Substitutions in a minibinder against a bacterial lysozyme inhibitor

The target was the membrane-bound lysozyme inhibitor of c-type lysozyme from Rhodobacterales.

Target sequence: MLKHICMAAATSFVALPALAQTCTFTTECYEAEACQDTSFSLTAALDDAKLVTDFGDLTVVGVKNDAPVTTVFATGEGAEYLLSRNAGTARFTAHSNDGPTSITYLGTCEGEF

Starting binder, 63 residues: QINFREILQGVKENLNDEQQYEYIRSLYDYLKRDFGDDPAYRHIGRALGFMLRQLARRIARAA

Predicted complex (target, then binder):
């Protein structure tokens, strides 16, 4: 009982403080166009399997942990997405369902996944 | 400021695909006209574009 509770509590300390991480992207690279300034933020709410954006929630369908890189796979709103981060460096790529066309966002994330 | 997340959620919950397309098209055209160069809105325009193409396919397949 106490051993199980202590192990669960230690795991809970590691697992439970998973805060929603905010990623902010300041550069957009669309297809063959020159990259442009942008201002786009999302929250990676992985406990809820969502990437939260100002145009809707994207559904997380997979997470690949290959330290130091974590990659999140998501879908919704007419595209499929990859969010990869290494420490603060982040890339968010959208592939349209009906092109294909692609957009890559360059930026940073705060917090940990 | 425009709460796109809340607007788009309401559109999806309350409208059929053709009605969603017309509403989102109007919003897309509004952003292009009035906010086309604003970096704070470019990603919204991109996302609306993806939604419109997906809706158009669904409407065409249902016909």
């Amino acid at each position: 009982m106490l051993k199980h509770i202590c192990m669960a509590a230690a795991t809970s300390f590691v697992a439970l403080p998973a805060l929603a991480q905010t990623c902010t992207f300041t550069t957009e690279c669309y297809e063959a166009e020159a990259c442009q300034d942008t201002s786009f933020s999302l929250t990676a709410a992985l406990d809820d399997a969502k990437l939260v954006t100002d145009f809707g929630d994207l559904t997380v369908v997979g997470v690949k942990n290959d330290a130091p890189v974590t990659t999140v796979f998501a879908t919704g709103e007419g595209a499929e997405y990859l969010l990869s981060r290494n420490a603060g460096t982040a890339r968010f790529t959208a592939h349209s369902n009906d092109g294909p066309t692609s957009i890559t966002y360059l930026g940073t994330c705060e917090g940990e996944f | 400021q425009i709460n796109f997340r809340e607007i788009l959620q309401g559109v999806k919950e309350n409208l059929n695909d053709e009605q969603q397309y017309e509403y989102i098209r109007s919003l897309y055209d509004y952003l292009k006209r009035d906010f086309g160069d604003d970096p704070a809105y470019r990603h919204i325009g991109r996302a609306l574009g993806f939604m419109l193409r997906q809706l158009a396919r669904r409407i065409a397949r249902a016909a």

All structures and binding outcomes here were computed predictions rather than measurements.

The first variant, R5->K in helix 1, was predicted to boost binding over the starting design. Lysine kept the salt bridge to target D57 and the backbone hydrogen bond with target D54, gave up a hydrogen bond to target T53, and settled against target G56. Several helix 3 contacts also disappeared, so the contacts did not readily explain the gain. This variant became the reference, the best design so far and the basis for further substitutions.

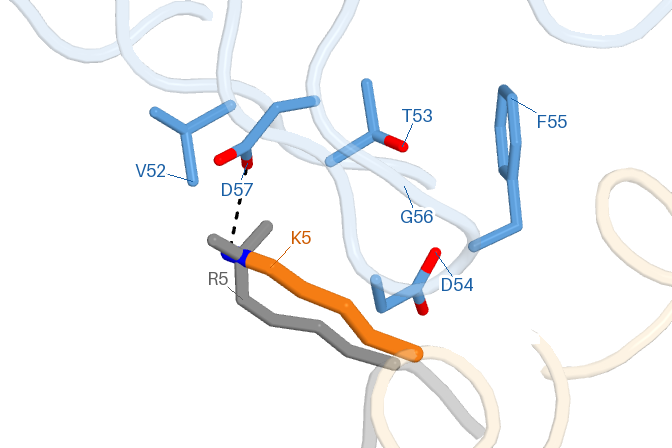
R5->K beside target T53, D54, G56 and D57, with the old side chain gray, the new one orange and target residues blue. Here and below, any dashes link polar atoms that lie close in one sampled model; the text goes by what most predictions agree on, which may be fewer bonds.

G45->I, in helix 3, was predicted to be strongly deleterious. Neither residue made steady contact with the target, but binder I44 lost its packing against target D54, and binder F50 withdrew from target G78 and A79. A branched side chain may have crowded the binder's own fold and displaced the helix.

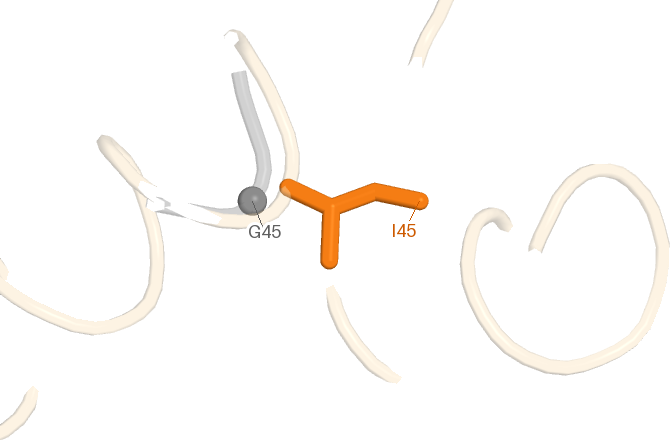
G45->I, with no target residue near enough to draw.

F50->L, also in helix 3, was predicted to diminish binding greatly. The phenyl ring had covered target G78, A79, A94, S96 and I103, whereas leucine reached only S96. In this background, the smaller side chain apparently left much of a largely nonpolar patch uncovered.

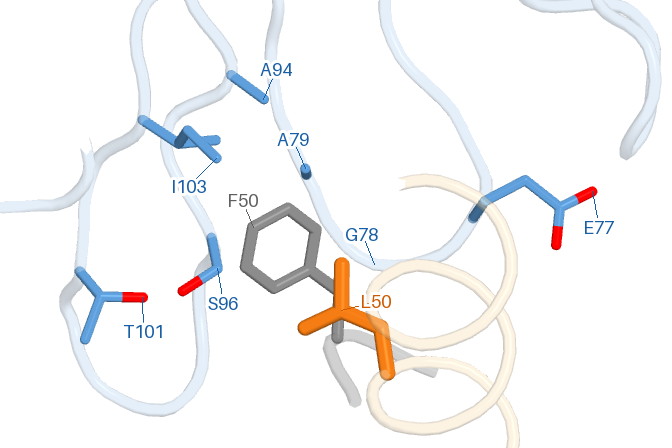
F50->L with target G78, A79, A94, S96 and I103.

The combination A40->N + F50->L + R53->G was predicted to be beneficial. In the loop before helix 3, N40 formed a hydrogen bond to target S39, which alanine had only grazed. Glycine surrendered arginine's contacts with target D98 and T101 almost entirely, and L50 now reached target G78 and A79 as well as S96. Since leucine alone had fared poorly, one or both companions presumably compensated, but their contributions could not be separated. All three entered the reference.

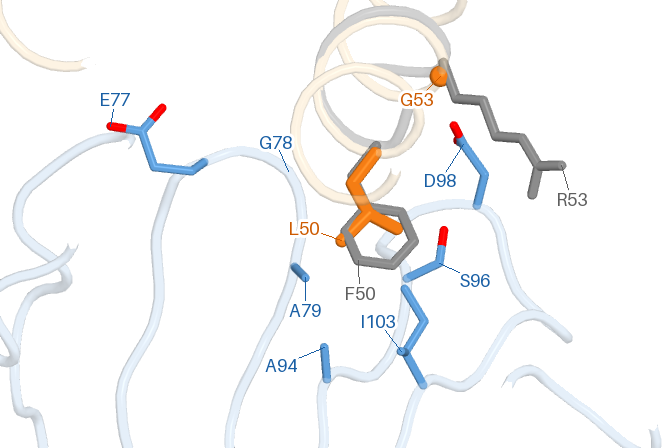
F50->L + R53->G with target G78, A79, S96 and D98.

F4->Q, in helix 1, was predicted to diminish binding. Phenylalanine had scarcely met target D54, while Q4 made a backbone hydrogen bond to it, and binder Q1 and N3 engaged it too. However, binder I44 lost contact with target F55, and that nonpolar packing may have mattered more than the additions.

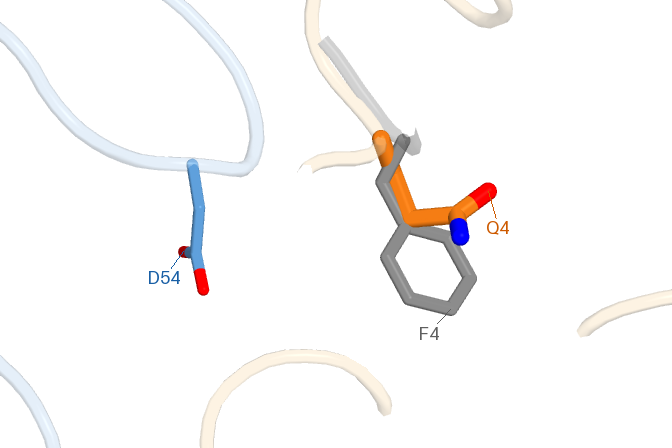
F4->Q next to target D54.

Y23->F was predicted to be neutral. This helix 2 position had no steady target contact with or without its hydroxyl group. Binder R57 gained packing against target N97 to no evident advantage, and the reference kept tyrosine.

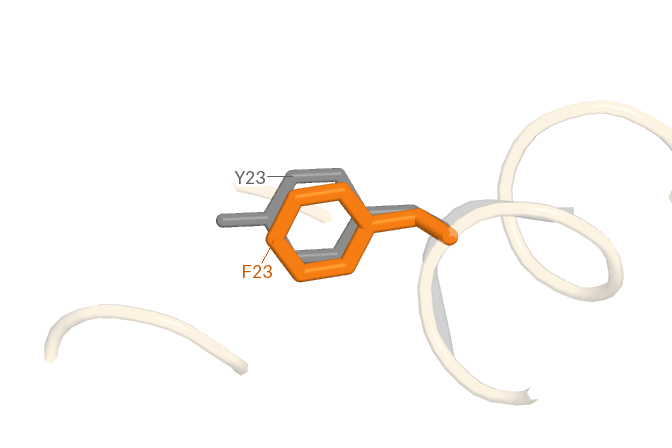
Y23->F, with no target residue within drawing distance.

For K12->I, in helix 1, the predicted effect was strongly deleterious. Lysine had formed a salt bridge with target E77, and the shorter, uncharged isoleucine found no lasting partner. The bridge from binder R57 to target D98 also vanished. Losing charge pairing with this acidic surface was the likely cause.

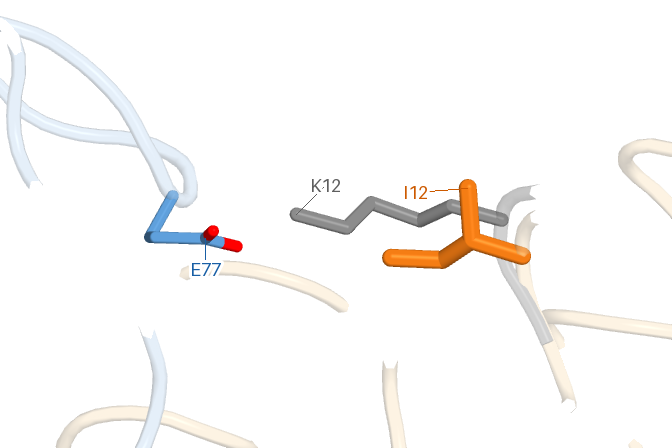
K12->I opposite target E77.

R46->W, in helix 3, was predicted to diminish binding sharply. Arginine had paired with target E28 while lying against target Y30 and I103. Tryptophan kept I103 and reached target Y81 and A94, but left E28 and Y30. The new hydrophobic contacts seemed a poor exchange for a side chain offering both charge and packing.

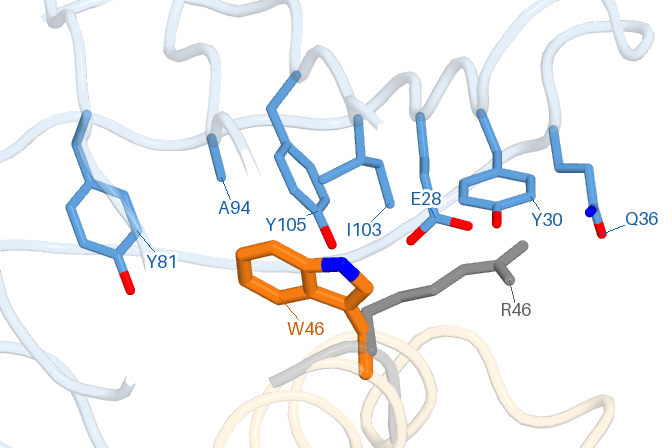
R46->W among target E28, Y30, Y81, A94 and I103.

A turn earlier in the helix, H43->I was predicted to be highly deleterious. Histidine had nestled against target F40, F55 and Y105 while hydrogen bonding to target D54. Isoleucine retained the aromatic neighbors but could not supply that bond, and binder R46 lost some packing. The site appeared to need a polar group as well as bulk.

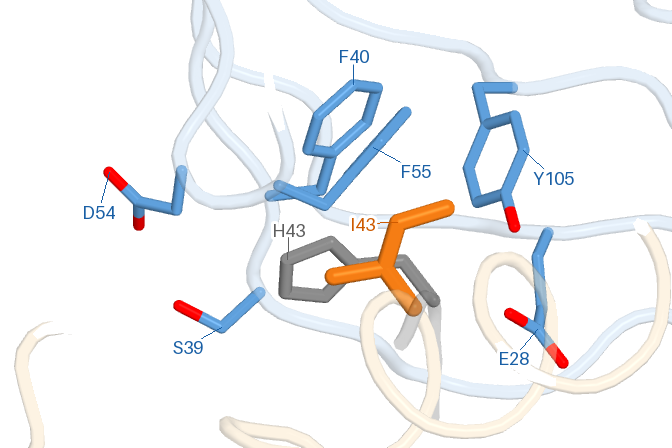
H43->I with target F40, D54, F55 and Y105.

Together, K5->R + P39->V + R46->W were predicted to diminish binding. R5 regained the hydrogen bond to target T53, and V39, in the loop, kept the backbone bond with target S39 while touching target D37. W46 again lacked the salt bridge to target E28. Its earlier result made it the likeliest cause, although the penalty was smaller in this combination.

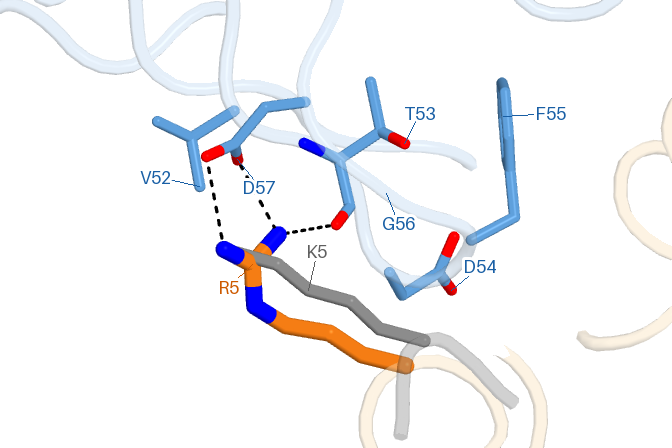
K5->R beside target T53, D54 and D57.

K5->N + H43->K + M51->N was predicted to be severely deleterious. The model could not place this variant reliably, so its contacts were unknown. In the reference, all three replaced residues had touched target F55, with K5 also pairing with target D57 and H43 bonding to target D54. Disturbing that cluster may have undone the interface, though no single substitution could be blamed.

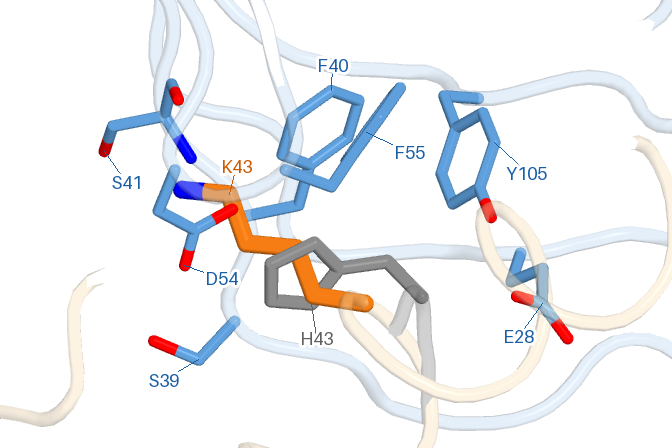
H43->K laid onto the earlier design's pose, near target F40, D54, F55 and Y105.

L50->Y was predicted to leave binding about the same. Tyrosine retained target G78, A79 and S96 and added A94. Elsewhere, binder R42 gained a salt bridge to target E28, while binder I44 and R46 lost some packing. An aromatic ring apparently offered no net advantage in this background, and leucine stayed.

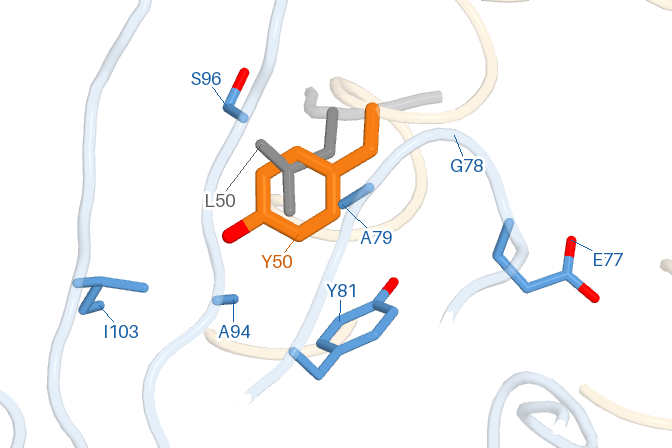
L50->Y over target G78, A79, A94 and S96.

I44->Y, in helix 3, was predicted to diminish binding substantially. Isoleucine had rested against target D54 and F55. Tyrosine added a hydrogen bond to D54 but lost F55, suggesting that a compact aliphatic group fitted better. That loss was probably not the whole explanation, because the neutral L50->Y variant had shared it.

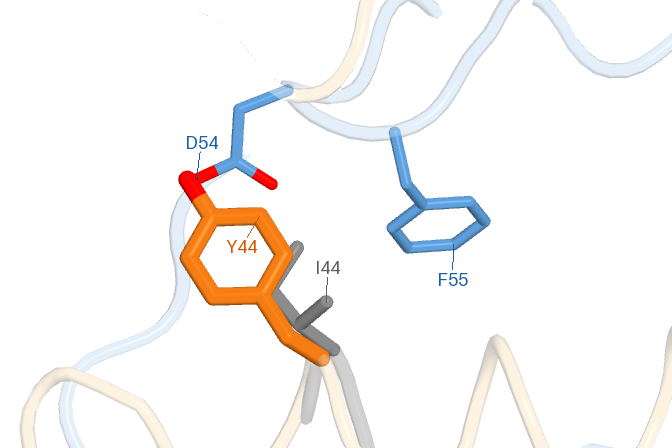
I44->Y against target D54 and F55.

The variant P39->D + R46->Y + Q54->T was predicted to be strongly deleterious. Y46 preserved arginine's packing but replaced the salt bridge to target E28 with a hydrogen bond. D39 lost a hydrogen bond to target T38, and T54, in helix 3, only brushed target G78. Removing a positive charge and adding a negative one near the target's acidic residues may have hurt, but the effects were not isolated.

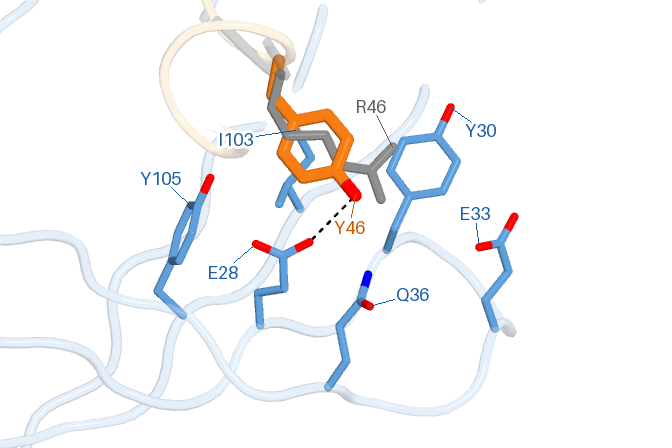
R46->Y with target E28, Y30 and I103.

On its own, K5->R was predicted to be neutral. Arginine restored the hydrogen bond to the backbone of target T53, no longer touched target F55, and maintained the salt bridge to target D57. Lysine remained in the reference, although its earlier advantage seemed to depend on the surrounding sequence.

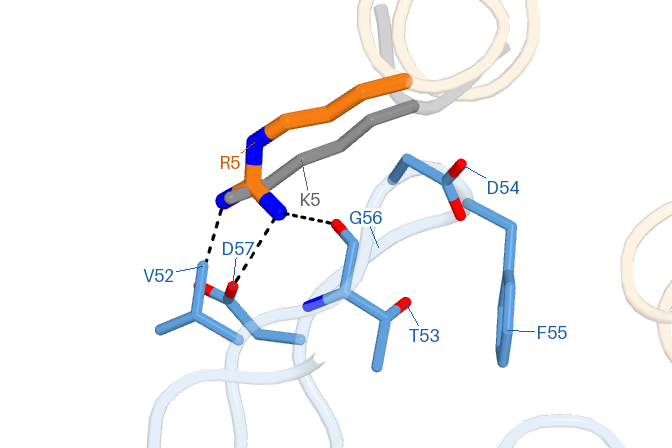
K5->R alongside target T53, D54, F55, G56 and D57.

Q54->D was predicted to boost binding. In the reference, glutamine had touched only target G78. Aspartate kept that contact, and also packed against and hydrogen bonded to target N97. Its short side chain may have placed an acceptor well enough to outweigh the lost salt bridge between binder R57 and target D98. This variant became the reference.

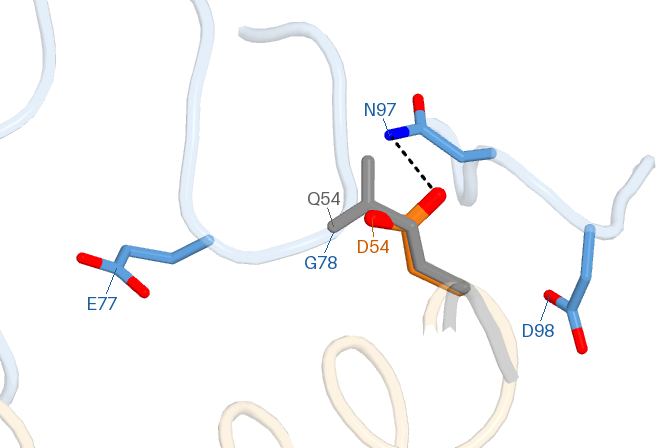
Q54->D with target E77, G78, N97 and D98.

F4->W + R42->K + R57->A was predicted to be deleterious. W4 remained at the margin of the interface. In helix 3, K42 hydrogen bonded to target Q36 and D37 but lost arginine's packing against target E28, while A57 gave up target N97 and D98 altogether. Either loss could have contributed, as could the separation of binder K5 from target F55.

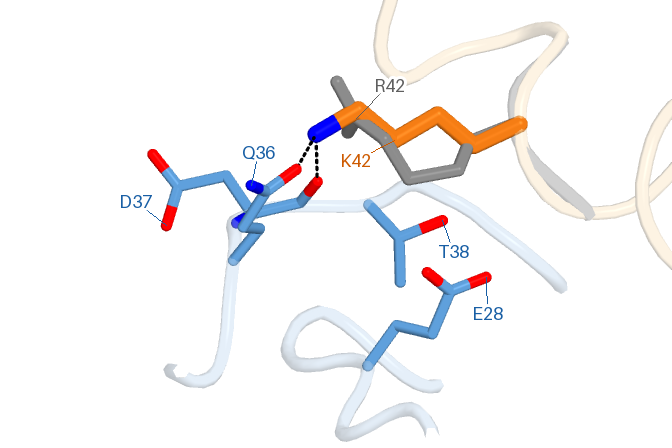
R42->K near target E28, Q36, D37 and T38.

The loop substitution P39->L was predicted to be neutral. Leucine lost the hydrogen bond to target T38 but still packed there, added target D37, and kept the backbone bond with target S39. Because that bond involved only main-chain atoms, it could plausibly survive a change of side chain. Proline was retained.

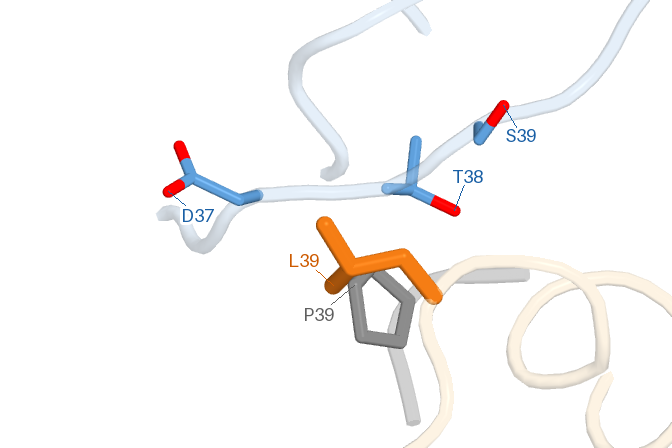
P39->L beside target D37, T38 and S39.

G53->K, in helix 3, was predicted to diminish binding. Lysine lay against target D98, which glycine had hardly reached, but formed no salt bridge. Meanwhile, binder L50 lost target G78, A79 and I103. Leucine had also packed poorly when position 53 was arginine, suggesting that a long side chain there kept it from settling onto its patch.

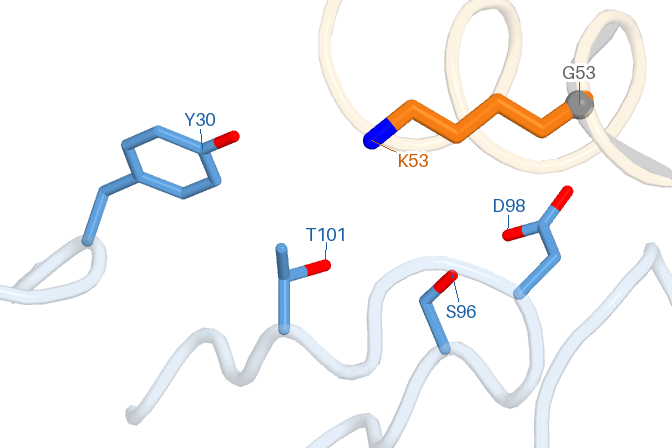
G53->K with target Y30, S96, D98 and T101.

The best design overall carried R5->K + A40->N + F50->L + R53->G + Q54->D. Together these substitutions were predicted to boost binding greatly over the start, and the interface was modelled with confidence.

Final binder sequence: QINFKEILQGVKENLNDEQQYEYIRSLYDYLKRDFGDDPNYRHIGRALGLMLGDLARRIARAA

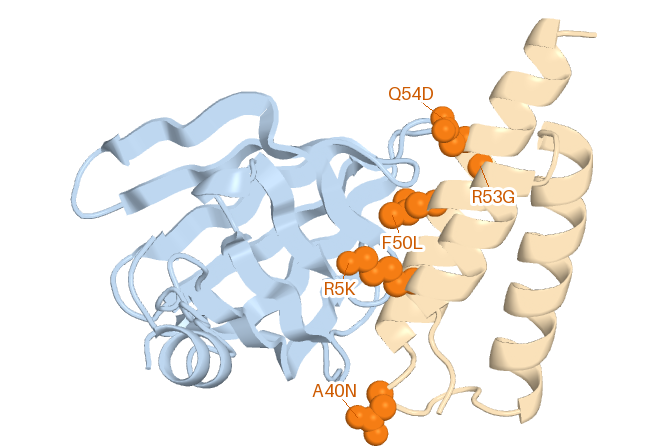
The whole final complex, with the target pale blue, the binder pale orange and side chains that differ from the start as orange spheres.

The predictions favored a binder that met the target's acidic residues with positive charge: lysine or arginine at position 5 for target D57, lysine at 12 for target E77, and arginine at 46 for target E28. They also favored nonpolar packing around target F55, supplied by binder L8, I44, A47 and M51, with binder H43 combining aromatic contacts and a hydrogen bond to target D54. At position 50, leucine or tyrosine served when position 53 was glycine. At the edges, binder D54 and R57 held target N97, while binder P39, N40 and R42 engaged the target loop from Q36 to S39, with leucine tolerated at binder position 39.

The predictions disfavored hydrophobic replacements for binder K12, H43 or R46, as well as glutamine at 4, tyrosine at 44, isoleucine at 45, and a long side chain at 53 alongside L50. An added contact was no assurance of better predicted binding, particularly when packing elsewhere was lost.